# Reading a minibinder interface on a DUF4288 protein

The target is a protein from the bacterial family Bacillaceae that contains DUF4288, a domain of unknown function. The site of interest combines several strands with neighboring loops and a small piece of helix. Facing it is a 65-residue minibinder with four helices.

Target sequence: MGGKWFVVNLLYKSIKTGIPNRAIEANKKDPMEAEVFEERHVLVRAESREQAHRVGEQLGRKAEQQYQNPYGEQVHWTFVALLDSYEVLDELEHGAEIYSRYIVSSKGTTTEEVKERYFPEE

Starting binder sequence: SILEEYINAIEGAGGRKFIRKARLLAKAAKEYFKDMGTAEIVEELVTDLVMSIFPGPEEVPELVQ

Backbone model:
Amino acid sequence: MGGKWFVVNLLYKSIKTGIPNRAIEANKKDPMEAEVFEERHVLVRAESREQAHRVGEQLGRKAEQQYQNPYGEQVHWTFVALLDSYEVLDELEHGAEIYSRYIVSSKGTTTEEVKERYFPEE
Amino acid sequence: SILEEYINAIEGAGGRKFIRKARLLAKAAKEYFKDMGTAEIVEELVTDLVMSIFPGPEEVPELVQ
């Protein structure tokens, strides 16, 4: 069997350029100057964490995209960084654990507070 | 709504991955803008943000590896 499975955590930033054609969507309120980033968790096959980092960064750069939004602005999704990598220790099948994190809170923090802070509802 | 009309338009062009991403951004945007005004104002801000960073329906790229 070749290689191992890793998850790499890739960060992207959206960048807009060009002159918007907002006349097509003239009824919109101007949003505040919000910045949008995307965090992606991507599976990588590699023989070591070091190799997974190199492969992950290559995938990150390759997956950059550009297109025009409905307002006529050019949008660039720019790869910012590989934030983390870790080996998947389970077999990739039903029930496999591919991600976990720990949330440490002070005594007295309620479940509802944790959910609201880290898992806001739609 | 304008947002759902946009999502339906990109569904035919870009498939499930763009729809999932648009809905994820809309959720984050709703939280970000939640105190900016009425529900109608918040919905307009969310719609504008989502449409400002995703492609127009004619510009949806094919999913590439």

The target's strands supply Val36, Glu38, Trp77 and the stretch from Gln65 to Asn69, which leads into a loop bearing Pro70 and Tyr71. Other loops contribute Pro31, Ala34 and the tail around Pro120.

All structures and effects on binding here are computed rather than measured, and reflect how favorable each predicted interface looks. Every variant is made from, and compared with, the best design so far, called the parent sequence.

## Helix 3 and the target's loops

Ser52→Thr changes a residue in the binder's helix 3 that rests against target Tyr71 and hydrogen bonds through its backbone to Asn69. The predicted consequence for complex formation is a loss, so serine stays. Thr52 keeps the backbone bond but leans on target Lys16 instead of Tyr71. Its extra methyl group may be awkward in a space suited to serine.

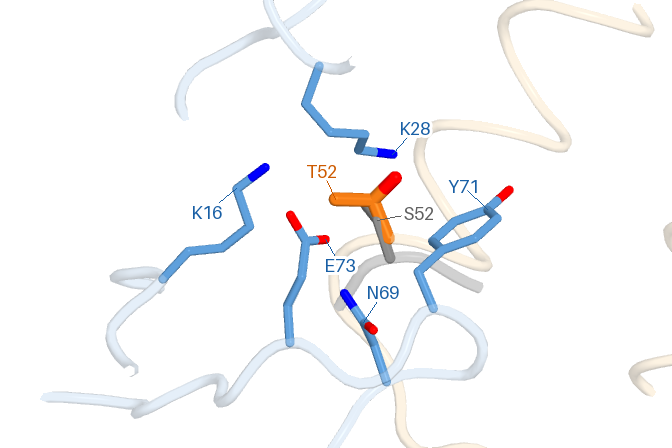
Ser52→Thr, with the old side chain in gray, the new one in orange, and target residues including Lys16, Asn69 and Tyr71 in blue. Throughout, dashed lines are the polar contacts of just the one model drawn; the text counts only contacts that most of the models share.

Next door, binder Met51 lies against target Pro70 and Tyr71. Applied to this binder, Met51→Glu is predicted to be highly detrimental to binding, and it is dropped. The variant cannot be placed reliably on the target, so its contacts are unknown. A likely explanation is that the two rings suit a flexible, nonpolar partner, whereas a carboxylate is costly to pull out of water.

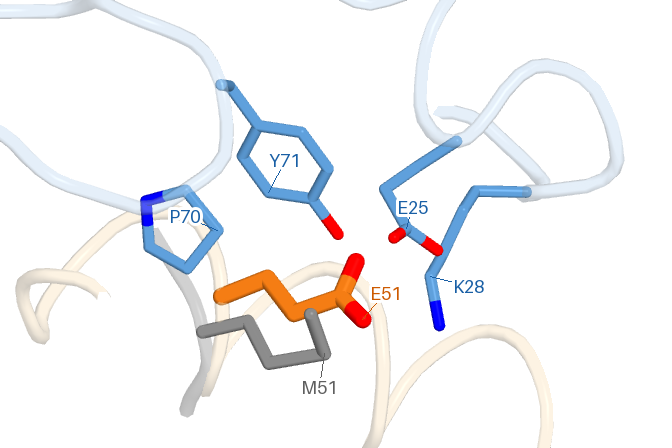
Met51→Glu laid onto the parent's pose, near target Glu25, Lys28, Pro70 and Tyr71.

Leu45→Met alters a helix 3 residue with no consistent target contact. The methionine form is modelled to perform on a par with the parent sequence, which is retained. Met45 reaches target Met32, but that touch between flexible side chains seems to add little.

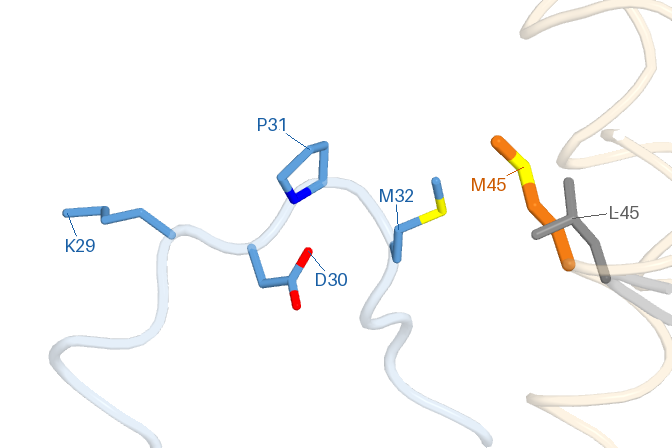
Leu45→Met beside target Lys29, Asp30, Pro31 and Met32.

## Helix 4 and the binder's connecting loops

Glu59→Gln removes the charge from a helix 4 residue that sits against target Gln68. Predicted affinity goes up, and the variant becomes the parent sequence. Gln59 only grazes target Tyr67 and Gln68, but binder Leu63 now settles against Tyr67. The neutral amide may let the helix lie more comfortably along the strand, so the benefit need not come from the substituted residue's own contacts.

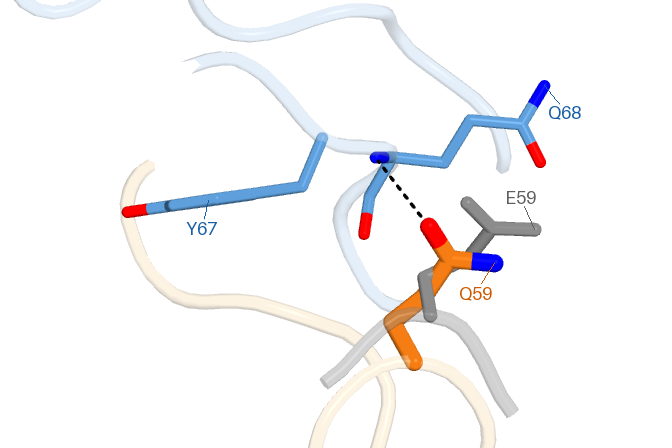
Glu59→Gln with target Tyr67 and Gln68.

Met36→Glu puts a charge in the loop after the binder's helix 2, where methionine has no lasting target contact in the current parent. The computed result is a gain in binding, and Glu36 is carried forward. It lies against target Lys29 and hydrogen bonds to that residue's backbone. Elsewhere, binder Leu49 meets target Pro31, and binder Ser52 bonds to target Lys16. Glutamate probably suits this spot because it tolerates water while offering a good hydrogen bond acceptor.

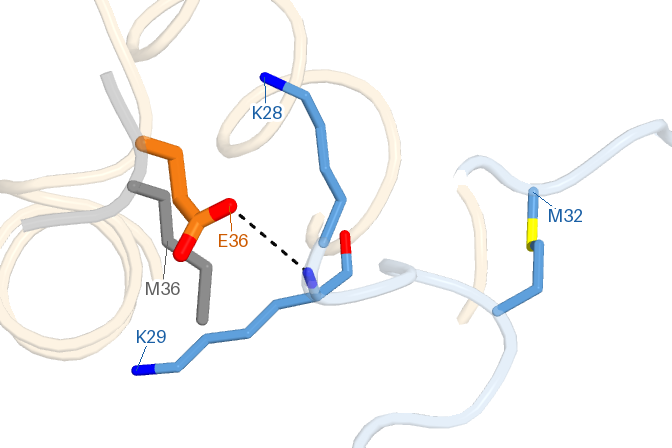
Met36→Glu near target Lys28, Lys29 and Met32.

Binder Gly56, in the loop after helix 3, forms a hydrogen bond with target Gln68, backbone to backbone. Gly56→Ser is predicted to be detrimental to binding and is not kept. Serine preserves that bond and adds others to the backbone of target Gln68 and Asn69, so the contacts do not explain the loss. Perhaps the loop needs a shape that glycine adopts more easily.

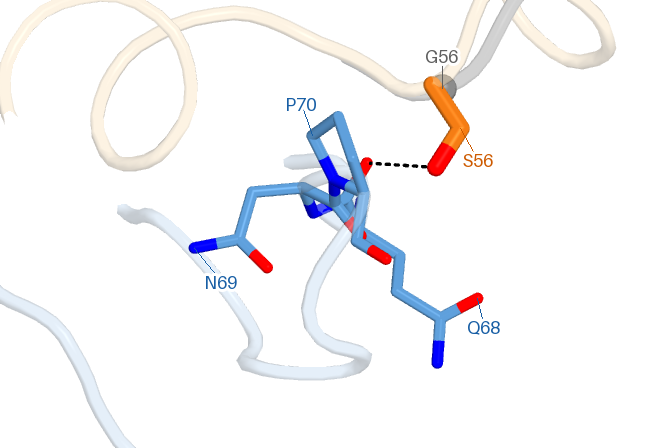
Gly56→Ser alongside target Gln68, Asn69 and Pro70.

## Around the target's Trp77 and Pro70

Ile53→Thr shrinks a helix 3 residue that touches target Val36 and Trp77 and hydrogen bonds through its backbone to Tyr67. The threonine form is predicted to perform better than the parent sequence and takes its place. Thr53 retains the backbone bond and the Trp77 contact while giving up Val36. That alone does not account for an improvement, though a smaller, more polar side chain may fit more easily against the strands.

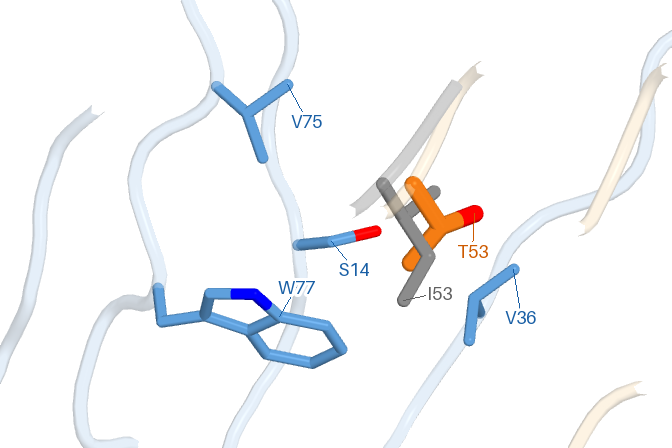
Ile53→Thr among target Ser14, Val36, Val75 and Trp77.

Tyr6→Leu replaces a ring in the binder's helix 1 that rests on target Pro70. Predicted affinity drops sharply, and tyrosine stays. Leu6 makes no sustained contact with the target. Aromatic rings stack well against proline, and leucine, although hydrophobic, probably lacks both the reach and the flat face.

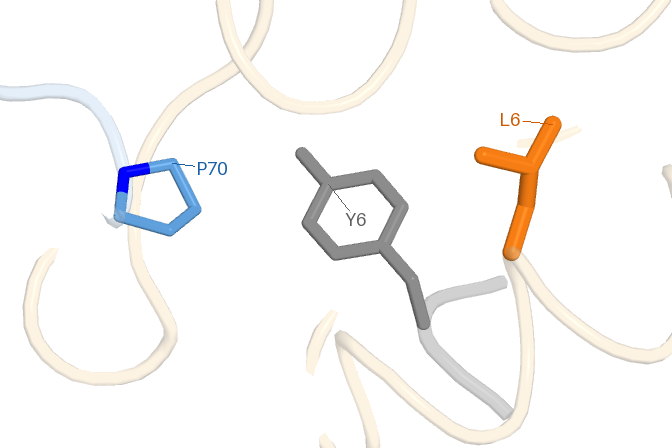
Tyr6→Leu opposite target Pro70.

Gly56→Ser now appears in the parent carrying Thr53, where the binder's glycine still pairs with the backbone of target Gln68. The modelled effect on complex formation is again a loss, and glycine remains. Serine makes the same added bonds as before. Binder Ser52 also touches target Lys16, while binder Lys27 loses its bond to the backbone of target Pro120. Added hydrogen bonds apparently do not repay the cost of replacing this glycine.

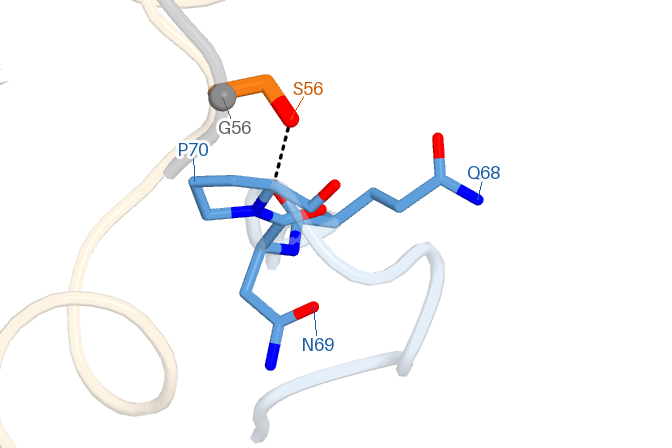
Gly56→Ser with target Gln68, Asn69 and Pro70 in view.

## Contacts with the Gln68 strand and Ala34

Binder Leu63, in helix 4, nestles against target Gln65 and Tyr67. In this setting, Leu63→Phe is expected to harm binding, so leucine is retained. Phe63 still meets Tyr67 but trades Gln65 for Gln66, and binder Ser52 picks up target Lys16. The larger, rigid ring may match this stretch of strand less well.

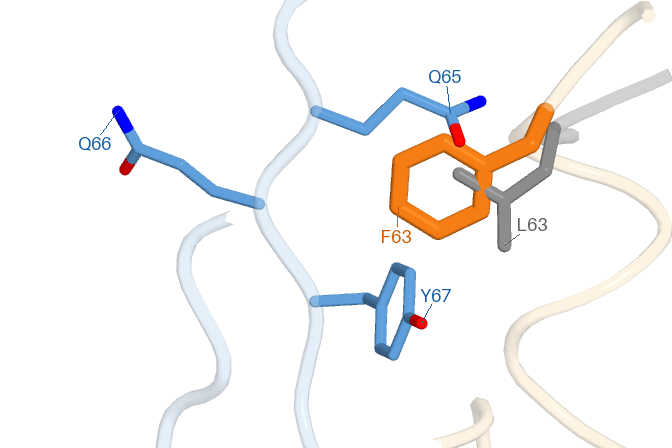
Leu63→Phe along target Gln65, Gln66 and Tyr67.

Tyr32→Phe takes the hydroxyl off a helix 2 residue that only brushes target Ala34. The phenylalanine form is computed to do about as well as the parent sequence and is not adopted. Phe32 makes fuller contact with Ala34, and binder Ser52 again touches target Lys16. The hydroxyl appears dispensable, and the closer packing brings no evident reward.

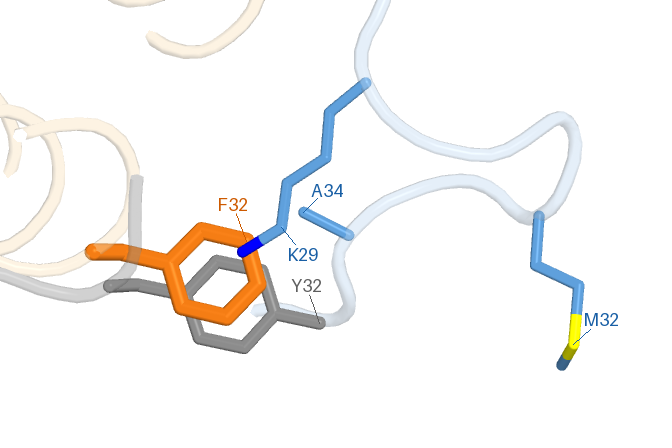
Tyr32→Phe near target Lys29, Met32 and Ala34.

Gly56→Ala adds just a methyl group to the binder loop residue that pairs with target Gln68. Predicted affinity goes down, leaving the parent unchanged. The backbone bond survives, as it does with serine. Since a polar and a nonpolar replacement both fall short, the likely problem is having a side chain here at all, through either crowding or backbone strain.

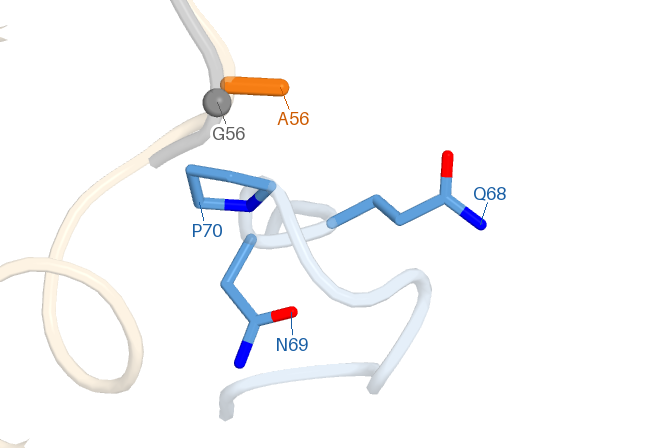
Gly56→Ala beside target Gln68, Asn69 and Pro70.

Gln59→Tyr revisits helix 4, where the binder's glutamine by now lies against target Gln68 and hydrogen bonds to its backbone. The predicted consequence is weaker binding, so Gln59 stays. Tyr59 still touches and bonds to Gln68, but no longer to its backbone. Binder Phe18 gains contact with target Tyr67, while binder Lys27 loses its bond to target Pro120. These scattered changes suggest that the bulky ring shifts how the binder sits.

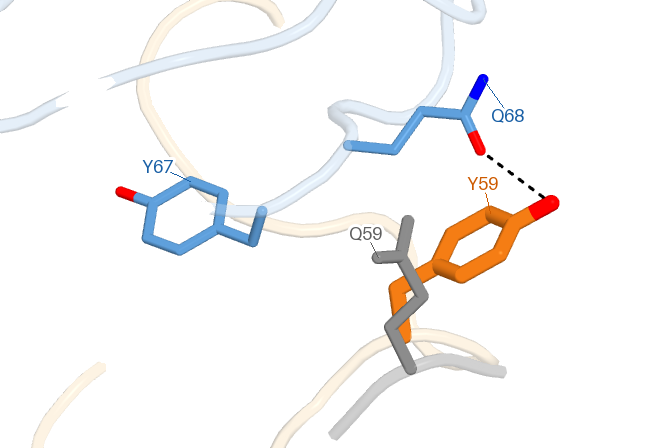
Gln59→Tyr facing target Tyr67 and Gln68.

## The binding face of helices 2 and 3

Binder Lys21, in helix 2, lies against target Glu38 and forms a salt bridge with it, close to the target's positively charged Arg40. Lys21→Arg is predicted to be neutral for binding, and lysine is kept. Arg21 no longer packs against Glu38, but both the salt bridge and the nearby like charge remain. The balance of charges probably matters more than which side chain supplies it.

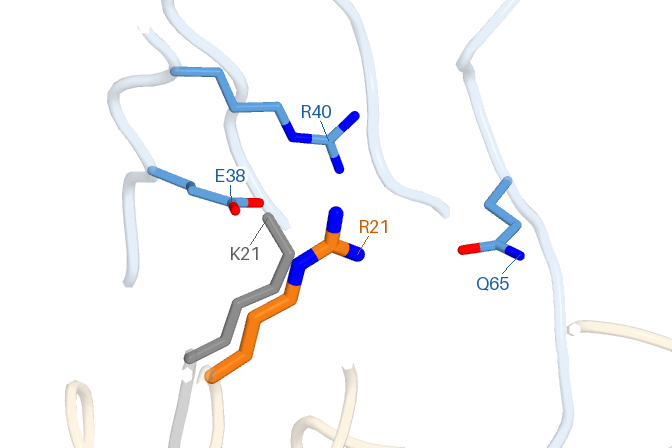
Lys21→Arg with target Glu38, Arg40 and Gln65.

Leu49→Val shortens a helix 3 side chain that covers target Ala34 and Val36. Against the target, the valine form is modelled to perform worse than the parent sequence and is set aside. Val49 loses Ala34 and scarcely reaches Val36. This nonpolar patch seems to need leucine's length as well as its hydrophobicity.

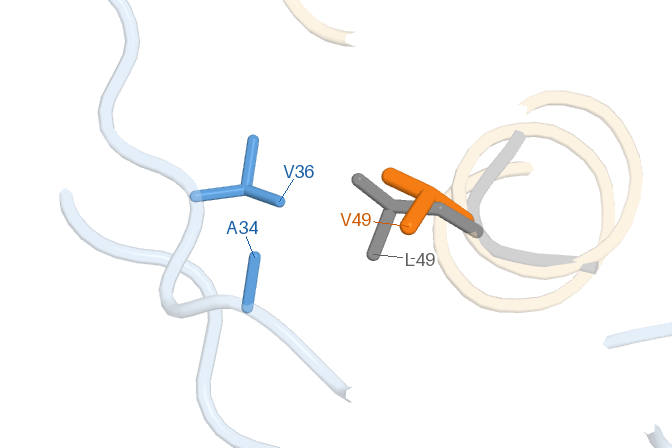
Leu49→Val opposite target Ala34 and Val36.

Ser52→Asn enlarges the helix 3 residue that adjoins target Tyr71 and bonds through its backbone to Asn69. Predicted affinity falls steeply, and serine remains. Asn52 keeps those contacts and also touches and hydrogen bonds to target Lys16. However, hydrogen bonds disappear elsewhere: binder Lys27 to target Pro120, binder Asp48 to target Tyr71, and binder Gln59 to target Gln68. Together with the threonine result, this suggests a tight space where extra bulk disturbs the fit.

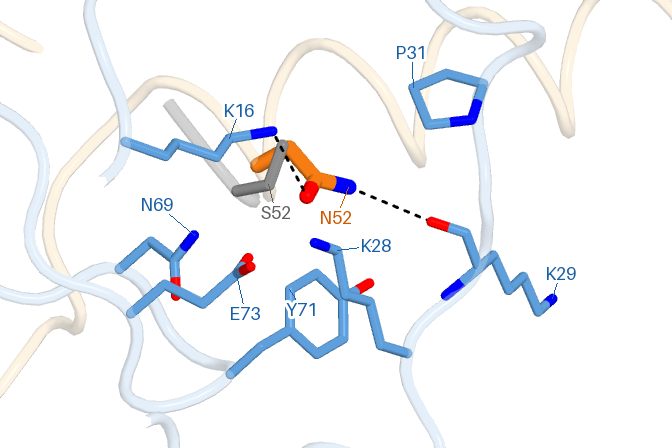
Ser52→Asn among target residues including Lys16, Asn69, Tyr71 and Glu73.

Asp48→Glu lengthens a helix 3 residue that forms a salt bridge with target Arg22 and a hydrogen bond with Tyr71. For complex formation, the computed outcome is a loss, so aspartate stays. Glu48 gives up both interactions and rests on target Pro31, while binder Ser52 gains contact with target Lys16. The charge is unchanged, but the extra carbon probably carries it out of line with its partners.

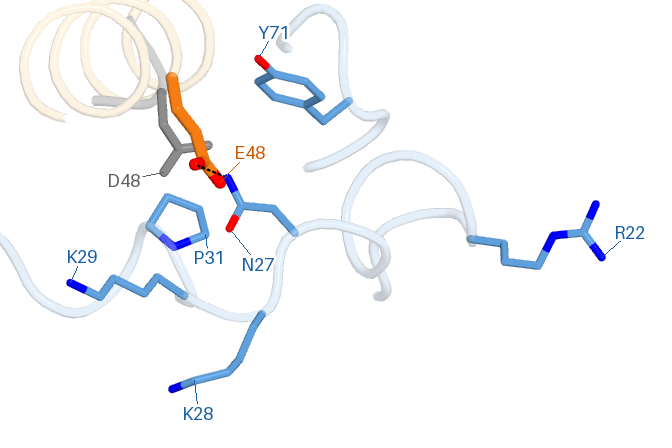
Asp48→Glu with target residues including Arg22, Pro31 and Tyr71.

Binder Phe18, in helix 2, makes only glancing contact with target Gln65 and Tyr67. Phe18→Asp is predicted to be severely detrimental to binding and is rejected. No dependable arrangement of the complex emerges, and the ring's light contacts do not explain so large an effect. Phenylalanine may support the binder's own helix packing, or this location may tolerate a negative charge poorly.

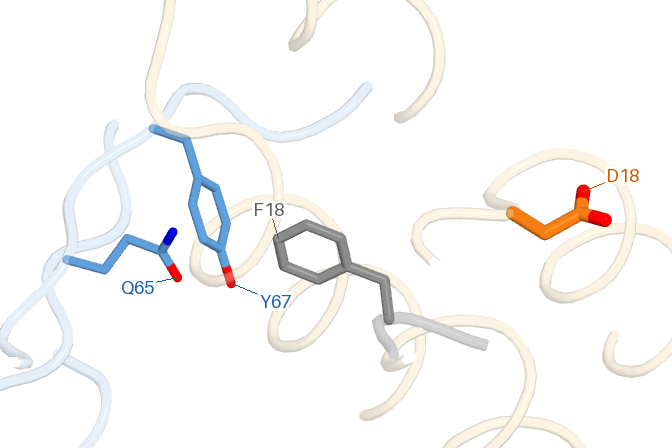
Phe18→Asp laid onto the parent's pose, near target Gln65 and Tyr67.

## The interface as a whole

The best design of the series carries Met36→Glu/Ile53→Thr/Glu59→Gln. It is predicted to bind far better than the starting design, and its interface is modelled with confidence.

Final binder sequence: SILEEYINAIEGAGGRKFIRKARLLAKAAKEYFKDEGTAEIVEELVTDLVMSTFPGPEQVPELVQ

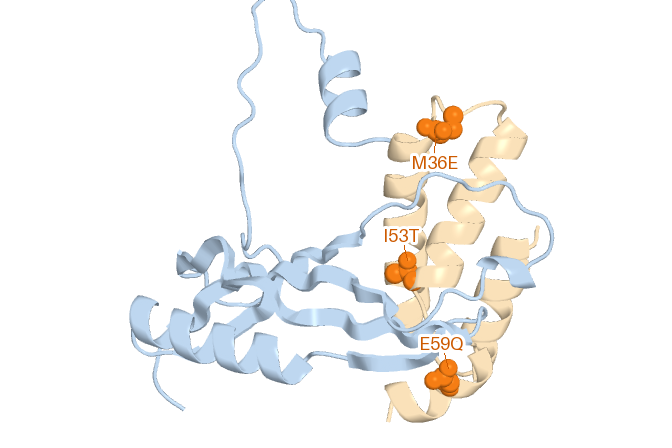
The whole final complex, with the target in pale blue, the binder in pale orange, and side chains that differ from the start as orange spheres.

The predictions favor a binder that covers the target's nonpolar patches with side chains of suitable shape and reach. That means an aromatic Tyr6 on target Pro70, a nonpolar Met51 on target Pro70 and Tyr71, Leu49 across target Ala34 and Val36, and Leu63 against target Tyr67. Binder Phe18 is also worth keeping despite its light contact.

Along the target strand from Tyr67 to Asn69, the binder hydrogen bonds largely through its backbone, and smaller residues are favored: serine at 52, threonine at 53 and glycine at 56. Among the binder's other polar positions, the predictions prefer glutamine at 59 and a short aspartate at 48 for target Arg22 and Tyr71. Either lysine or arginine at 21 can pair with target Glu38. Glutamate is favored at binder position 36, although its contact with target Lys29 does not persist in the final complex.

The changes to avoid in the binder, on these predictions, are negative charge at 18 or 51, loss of the ring at 6, a shorter side chain at 49, and added bulk at 48, 52, 56, 59 or 63. A new local contact is best judged alongside what happens to the rest of the interface.